A nanobody against a PIN domain-containing protein

The target is a PIN domain-containing protein from the TACK group.

Target sequence: MLEDRYIILDTSFLMALSEKKSISLDDLFRLYPKAKLVTTKSVISEIKGHLDGKRRSQARISLEIVERYNIGIFEDYDGSADEDVLKLSKELGKGAVVVTFDLELKERLLDLGIPVIYLRAGKKLVFEDPLRLSKED

Starting nanobody, numbered sequentially along its chain: DVQLQESGGGLVQAGGSLRLSCAASGSNINNHPMGWWRQAPGKEREFVARIMPGVGSELADSVKGRFTISIDSAENTLALQMNRLKPEDTAVYYCFALDGRRYWGQGTQVTVSS

Backbone model:
């Protein structure tokens, strides 16, 4: 069990919370009871970009969740949502875990040695730490 | 909103020690990540050390065993103790805080002569 971590939430996870009954923010707190949930301003902007489209209900609910749970929003990043999540995770180092359902972002994170929480088989949040595997060799 | 001021840089012979300090205002440094990064001429800024509430400290491989990072809560000050300095440690050292935004100090020069 990991303690006292920053869990960085990406767009794919936040947007999925309104759709998938099998996941909730409480699942993250069961894994990391002292977790600080955070995201970036670019992730928020990406979600807001859906307010005028087919996914507007998901976007509205996602923004309400961010406000209701006081999810921290890190500003002062000037890249895409994915690039800002990567940069924030590298600046936080071992204190960071990224939650994403985006397979491309997950692979980029793992290749950089950044721990990830992702959805396995559409049902279960799973933690993967690529550096733990390298230590076993 | 957070302001960071480094001090303690200077010229030192290889094998020597220096202690860098970073005075913070506008935040309680026990409540967010703090760290040190450095930049040598012609190189990208690189991570040196960080300390975060509830996780502890982390040091770059190149400085493990030689550098120690610490917080003085009473003075709201971050410190970097640098021992067994090498010419390769020559750089401008920047204090870094991550508190909703990235905050950087103006840097302090460390020069290690052989």
């Amino acid at each position: 069990m990991l303690e006292d971590r920053y869990i960085i939430l990406d767009t794919s996870f936040l947007m999925a919370l309104s759709e998938k009954k099998s996941i909730s923010l409480d699942d993250l707190f069961r894994l990391y009871p002292k977790a600080k949930l955070v995201t970036t301003k670019s992730v928020i902007s990406e979600i807001k970009g859906h307010l005028d489209g087919k996914r507007r209900s998901q976007a509205r609910i996602s923004l309400e969740i961010v406000e209701r749970y006081n999810i921290g929003i890190f500003e002062d990043y000037d890249g895409s949502a994915d690039e800002d999540v990567l940069k924030l995770s590298k600046e936080l180092g071992k204190g960071a875990v990224v939650v994403t359902f985006d397979l491309e972002l997950k692979e980029r994170l793992l290749d950089l040695g950044i721990p990830v929480i992702y959805l396995r088989a559409g049902k279960k949040l799973v933690f993967e730490d690529p550096l733990r595997l390298s230590k076993e060799d | 909103d957070v302001q960071l001021q480094e001090s303690g840089g200077g010229l030192v012979q290889a094998g020597g020690s220096l202690r860098l300090s970073c005075a913070a205002s506008g935040s309680n440094i026990n409540n967010h990540p703090m760290g040190w990064w450095r930049q040598a001429p012609g190189k990208e800024r690189e991570f040196v050390a960080r300390i975060m509430p509830g996780v502890g400290s982390e040091l770059a491989d190149s400085v493990k065993g030689r550098f120690t990072i610490s917080i003085d809560s009473a003075e709201n000050t971050l410190a970097l103790q640098m021992n067994r300095l090498k010419p390769e440690d020559t750089a401008v050292y920047y204090c870094f805080a991550l508190d909703g935004r990235r905050y950087w100090g103006q840097g302090t020069q460390v020069t290690v002569s052989s």

All structures and effects on binding here are computed predictions rather than measurements.

1. On a quick pass, arginine 50 to tyrosine is predicted to hurt binding badly. In CDR2, Arg50 hydrogen-bonds to the backbone of target Lys90 and Glu91 and rests against Leu92. Tyrosine yields no reliable pose, perhaps because a rigid ring cannot reproduce arginine's reach and multiple hydrogen-bond donors.

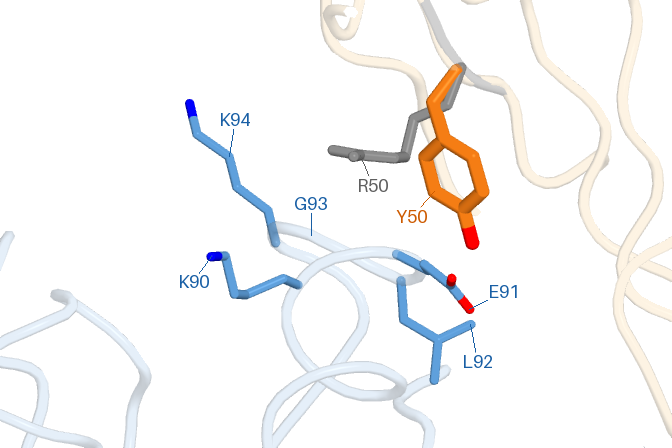
Arginine 50 to tyrosine, overlaid on the earlier pose, with the old side chain gray, the new one orange and target residues Lys90 to Lys94 blue. Dashes in these pictures mark polar contacts in a single prediction; a bond that most other predictions lack is treated as absent in the text.

2. Against the target, the glycine 100 to tyrosine candidate is predicted to outperform the parent sequence. This CDR3 position keeps its backbone hydrogen bond to target Glu75, and the new ring lies against Val38, Gly72 and Phe74, apparently covering strand surface that glycine leaves bare. Binder Arg50 also gains contact with target Gly93. The substitution carries forward.

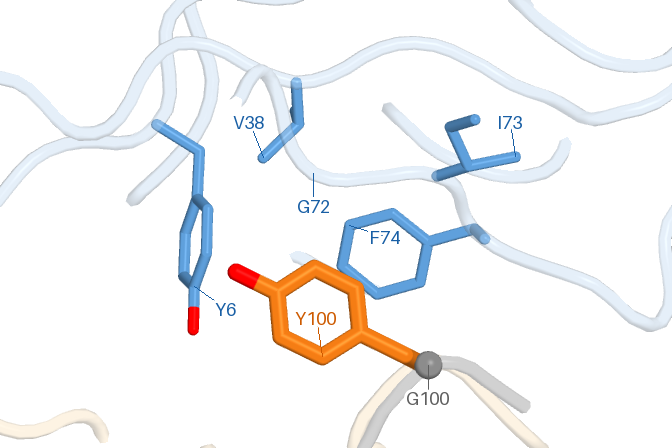
Glycine 100 to tyrosine, with target Val38, Gly72 and Phe74.

3. Modelling places tyrosine 100 to isoleucine far below the parent sequence. Isoleucine only grazes target Gly72 through Glu75, losing the ring's packing and the backbone bond. A new hydrogen bond from binder Asn31 to target Lys36 does not compensate, and hydrophobicity alone seems insufficient here.

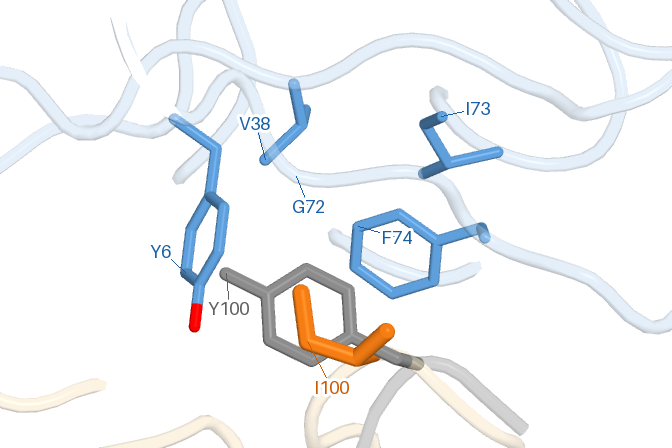
Tyrosine 100 to isoleucine, with target Val38 and Gly72 to Phe74.

4. At first look, arginine 50 to leucine weakens predicted binding. Leucine still touches target Leu92, but cannot hydrogen-bond to the backbone of Lys90 and Glu91, and loses Gly93. Binder Met52 also leaves target Gly95. Arginine's polar tip probably matters, since carbonyls near a helix end welcome positively charged donors.

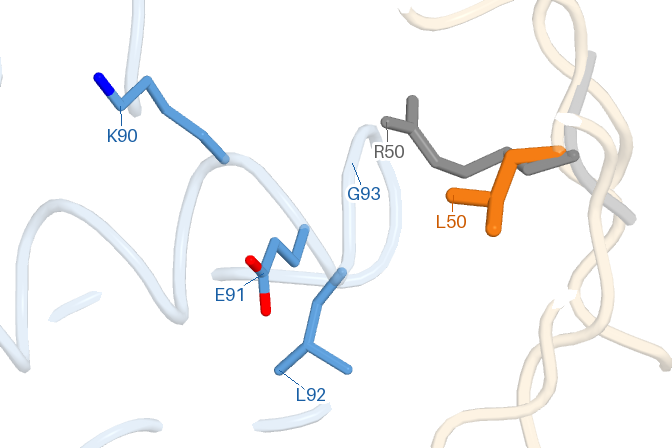
Arginine 50 to leucine, with target Lys90 to Gly93.

5. The leucine 98 to valine candidate performs far worse than the parent sequence in the prediction. In CDR3, Leu98 nestles against target Phe74 and Leu92, whereas valine gives no dependable pose. The shorter side chain may fail to reach this hydrophobic patch.

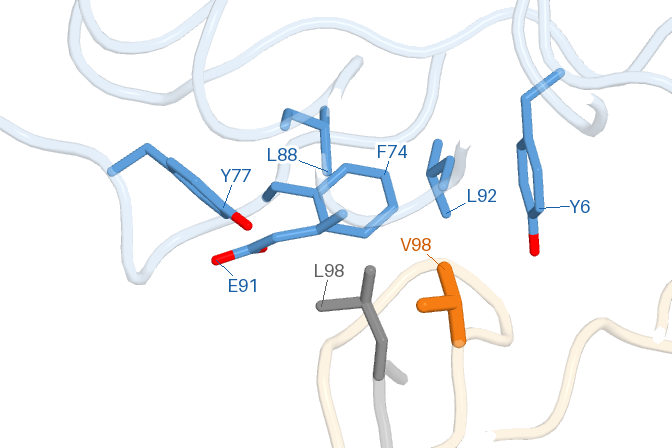
Leucine 98 to valine, with target Phe74, Leu88 and Leu92.

6. Computation ranks arginine 50 to phenylalanine far below the parent sequence. As with tyrosine, the model cannot place the nanobody with confidence. Phenylalanine has no side-chain donor for the backbone of target Lys90 and Glu91, and its ring may also fit poorly.

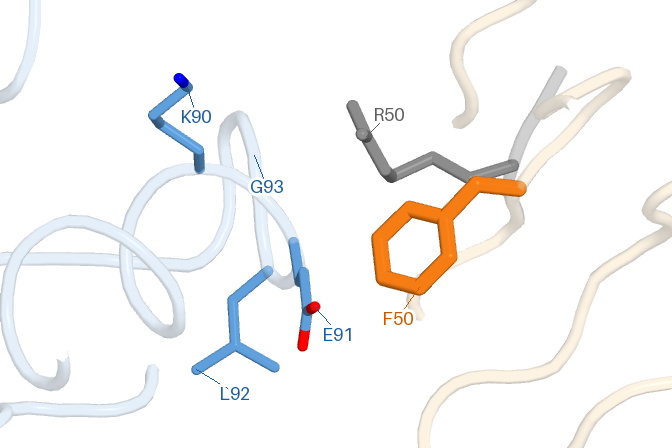
Arginine 50 to phenylalanine, with target Lys90 to Gly93.

7. A quick check of tyrosine 100 to valine predicts much weaker binding. Valine keeps the backbone bond to target Glu75 and touches that residue, but loses Val38, Gly72 and Phe74. Binder Arg101 also loses its contact with target Glu75. Like isoleucine, valine branches near the backbone and seems a poor replacement for a flat ring.

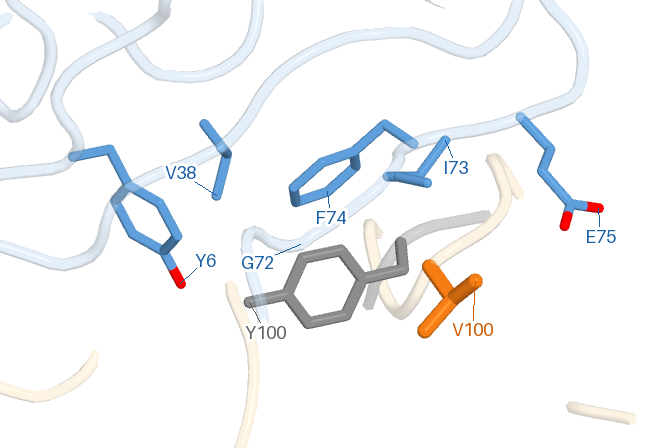
Tyrosine 100 to valine, with target Val38 and Gly72 to Glu75.

8. The candidate combining asparagine 31 to histidine and proline 33 to glutamine, both in CDR1, is expected to bind less well than the parent sequence. Position 31 only brushes target Lys36 either way. Position 33 trades packing against target Tyr6 for hydrogen bonds to the backbone of Glu91 and Leu92. That trade may be unfavorable, but neither substitution is tested alone.

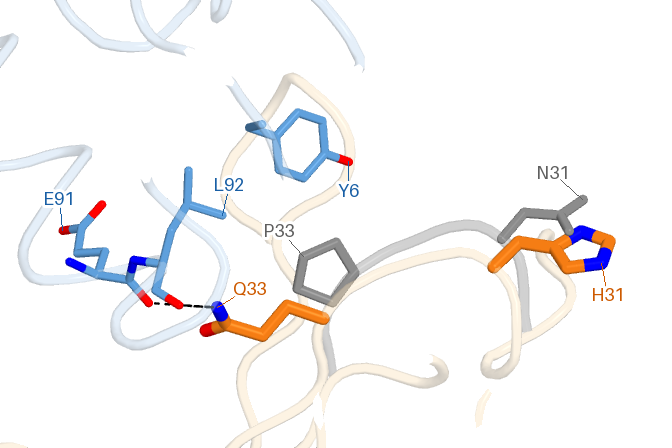
Proline 33 to glutamine and asparagine 31 to histidine, with target Tyr6, Glu91 and Leu92.

9. Modelling puts methionine 52 to isoleucine, paired with proline 53 to arginine, above the parent sequence. In CDR2, Met52 sits against target Tyr6, Leu92 and Gly95, which Ile52 only skims. Pro53 has no steady contact, and Arg53 just reaches target Asp4. Binder Asn31 gains a backbone hydrogen bond to target Lys36, while binder Arg50 loses target Gly93. These contacts do not readily explain the gain, and neither substitution can be credited alone. Both carry forward.

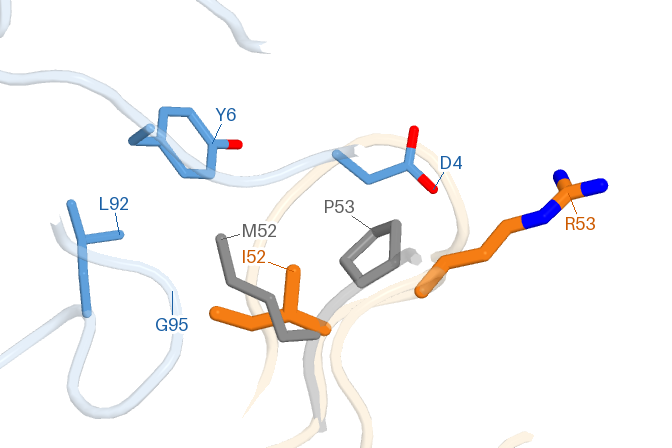
Methionine 52 to isoleucine and proline 53 to arginine, with target Asp4, Tyr6, Leu92 and Gly95.

10. On a quick pass, arginine 53 to lysine seems neutral for predicted binding. Both side chains are long and positive, and both only graze target Asp4, so the choice appears to matter little. Arginine stays.

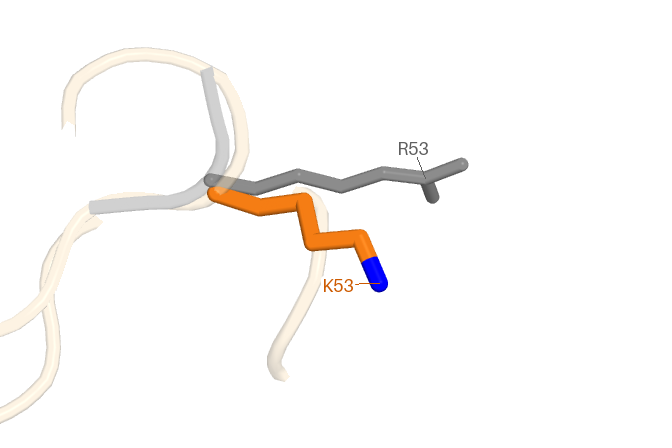
Arginine 53 to lysine, with no target residue near enough to draw.

11. Against the target, the arginine 102 to tryptophan candidate is predicted to do better than the parent sequence. In CDR3, Arg102 bonds to target Asp76, touches Tyr77 and forms a salt bridge with Glu91, but lies near the positive Lys87. Tryptophan keeps a backbone hydrogen bond to Asp76, lies against Asp76 and Glu91, and hydrogen-bonds to Tyr77. Broad packing and relief of charge repulsion plausibly outweigh the lost salt bridge, even though binder Pro33 and Leu98 both lose target Leu92. The substitution carries forward.

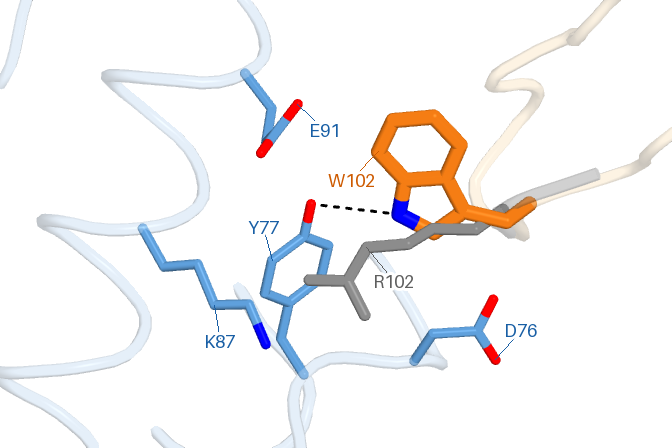
Arginine 102 to tryptophan, with target Asp76, Tyr77, Lys87 and Glu91.

12. The prediction ranks glycine 56 to tyrosine, together with tyrosine 100 to phenylalanine, below the parent sequence. Phe100 preserves all of tyrosine's contacts. In CDR2, Gly56 has no steady partner, whereas Tyr56 hydrogen-bonds to the backbone of target Met1 and also touches Asp4, Arg5, Lys94 and Gly95. Its neighbors shift: binder Val55 trades target Lys94 and Gly95 for Asp4, binder Arg50 loses target Leu92, and binder Ile52 and Arg53 gain target Gly95 and Tyr6, respectively. This rearrangement may be costly, though the missing hydroxyl at position 100 could also contribute.

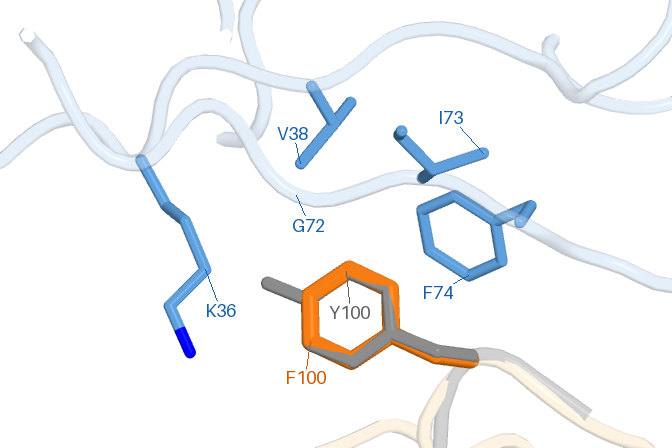
Tyrosine 100 to phenylalanine, with target Val38 and Gly72 to Phe74.

13. At first look, arginine 101 to leucine sharply reduces predicted binding. In CDR3, Arg101 lies along target Glu75 and Asp76 and forms a salt bridge with Asp76. Leucine retains only the Glu75 contact, suggesting that this acidic loop needs a positive partner.

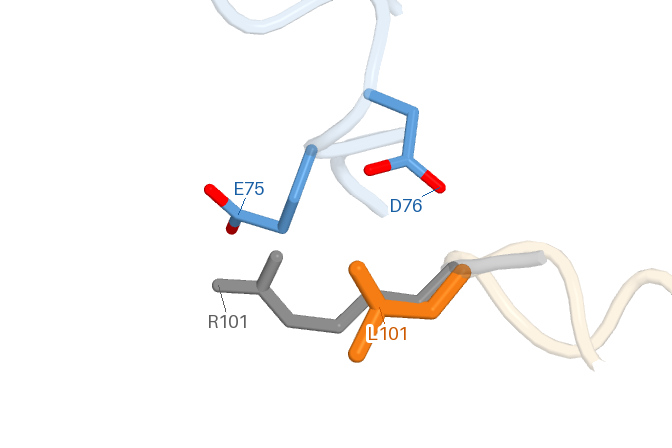
Arginine 101 to leucine, with target Glu75 and Asp76.

14. Revisited with Trp102 in place, the arginine 53 to lysine candidate is predicted to perform on par with the parent sequence. Either residue only skims target Asp4, and a new contact between binder Val55 and that aspartate brings no clear benefit. Arginine again stays.

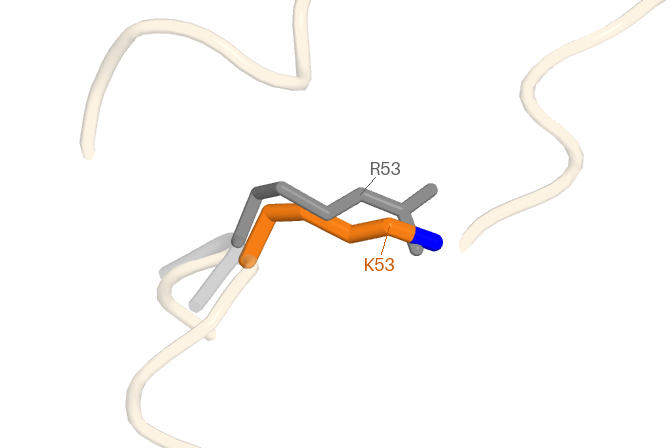
Arginine 53 to lysine, with no target residue within drawing range.

15. Modelling places isoleucine 52 to leucine, combined with tyrosine 100 to glycine, far below the parent sequence. Ile52 now rests on target Tyr6, and Tyr100 covers Val38 and Gly72 through Phe74, but the double variant has no trustworthy pose. Losing the ring probably contributes, although the starting nanobody docks with glycine there, so Leu52 may share the cost.

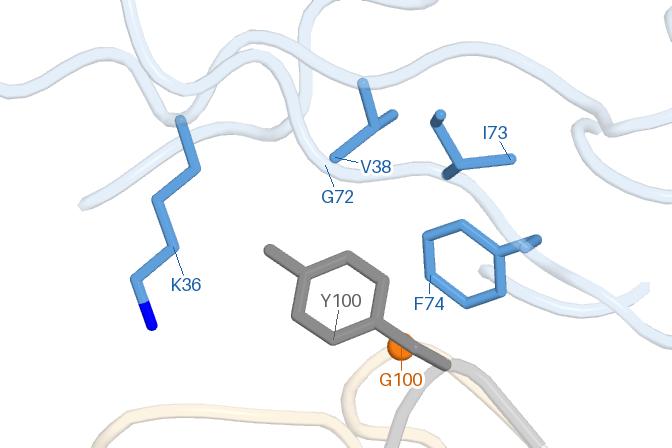
Tyrosine 100 to glycine, with target Val38 and Gly72 to Phe74.

16. A quick check of arginine 50 to valine predicts a large loss of binding. In the parent sequence, Arg50 hydrogen-bonds to the backbone of target Glu91 and presses against Glu91 and Leu92. Valine gives no convincing pose, presumably because it offers neither the length nor the donors.

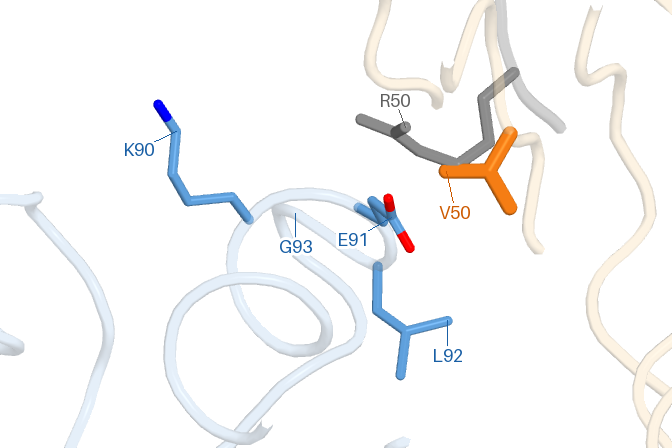
Arginine 50 to valine, with target Lys90 to Gly93.

The best design is candidate 11, which carries Ile52, Arg53, Tyr100 and Trp102. Its predicted binding is far better than that of the starting nanobody, and its interface is modelled with confidence.

Final sequence: DVQLQESGGGLVQAGGSLRLSCAASGSNINNHPMGWWRQAPGKEREFVARIIRGVGSELADSVKGRFTISIDSAENTLALQMNRLKPEDTAVYYCFALDYRWYWGQGTQVTVSS

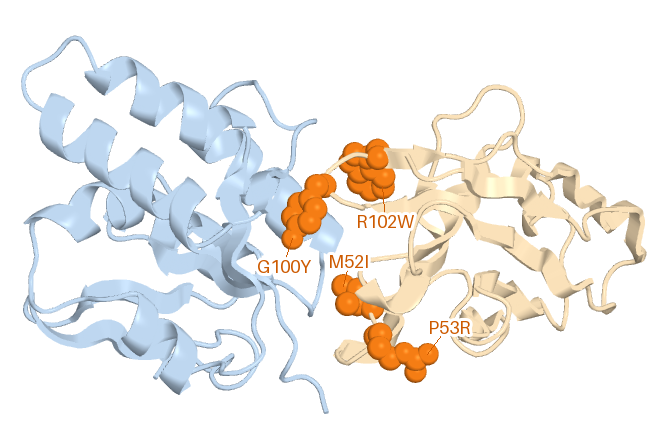
The final complex, with the target pale blue, the binder pale orange and the side chains that differ from the start as orange spheres.

So what does this target want? In CDR3, the predictions favor leucine at 98 against target Phe74, and tyrosine at 100, with its ring over target Val38 and Gly72 through Phe74 and its backbone bonded to Glu75. They favor a positive arginine at 101 for target Asp76, and tryptophan at 102 among target Asp76, Tyr77 and Glu91. In CDR2, they favor arginine at 50, donating to the backbone at the end of the target helix around Glu91.

Around this core, binder Pro33 and Ile52 meet target Tyr6, binder Asn31 bonds to target Lys36, and binder Val55 and Glu58 contact the target loop around Lys94. Binder position 53 accepts arginine or lysine about equally.

The predictions argue against aromatic or aliphatic replacements for binder Arg50, valine at 98, valine or isoleucine at 100, and leucine at 101. They also suggest caution about placing a positive charge near target Lys87, and about assuming that extra contacts mean a better design.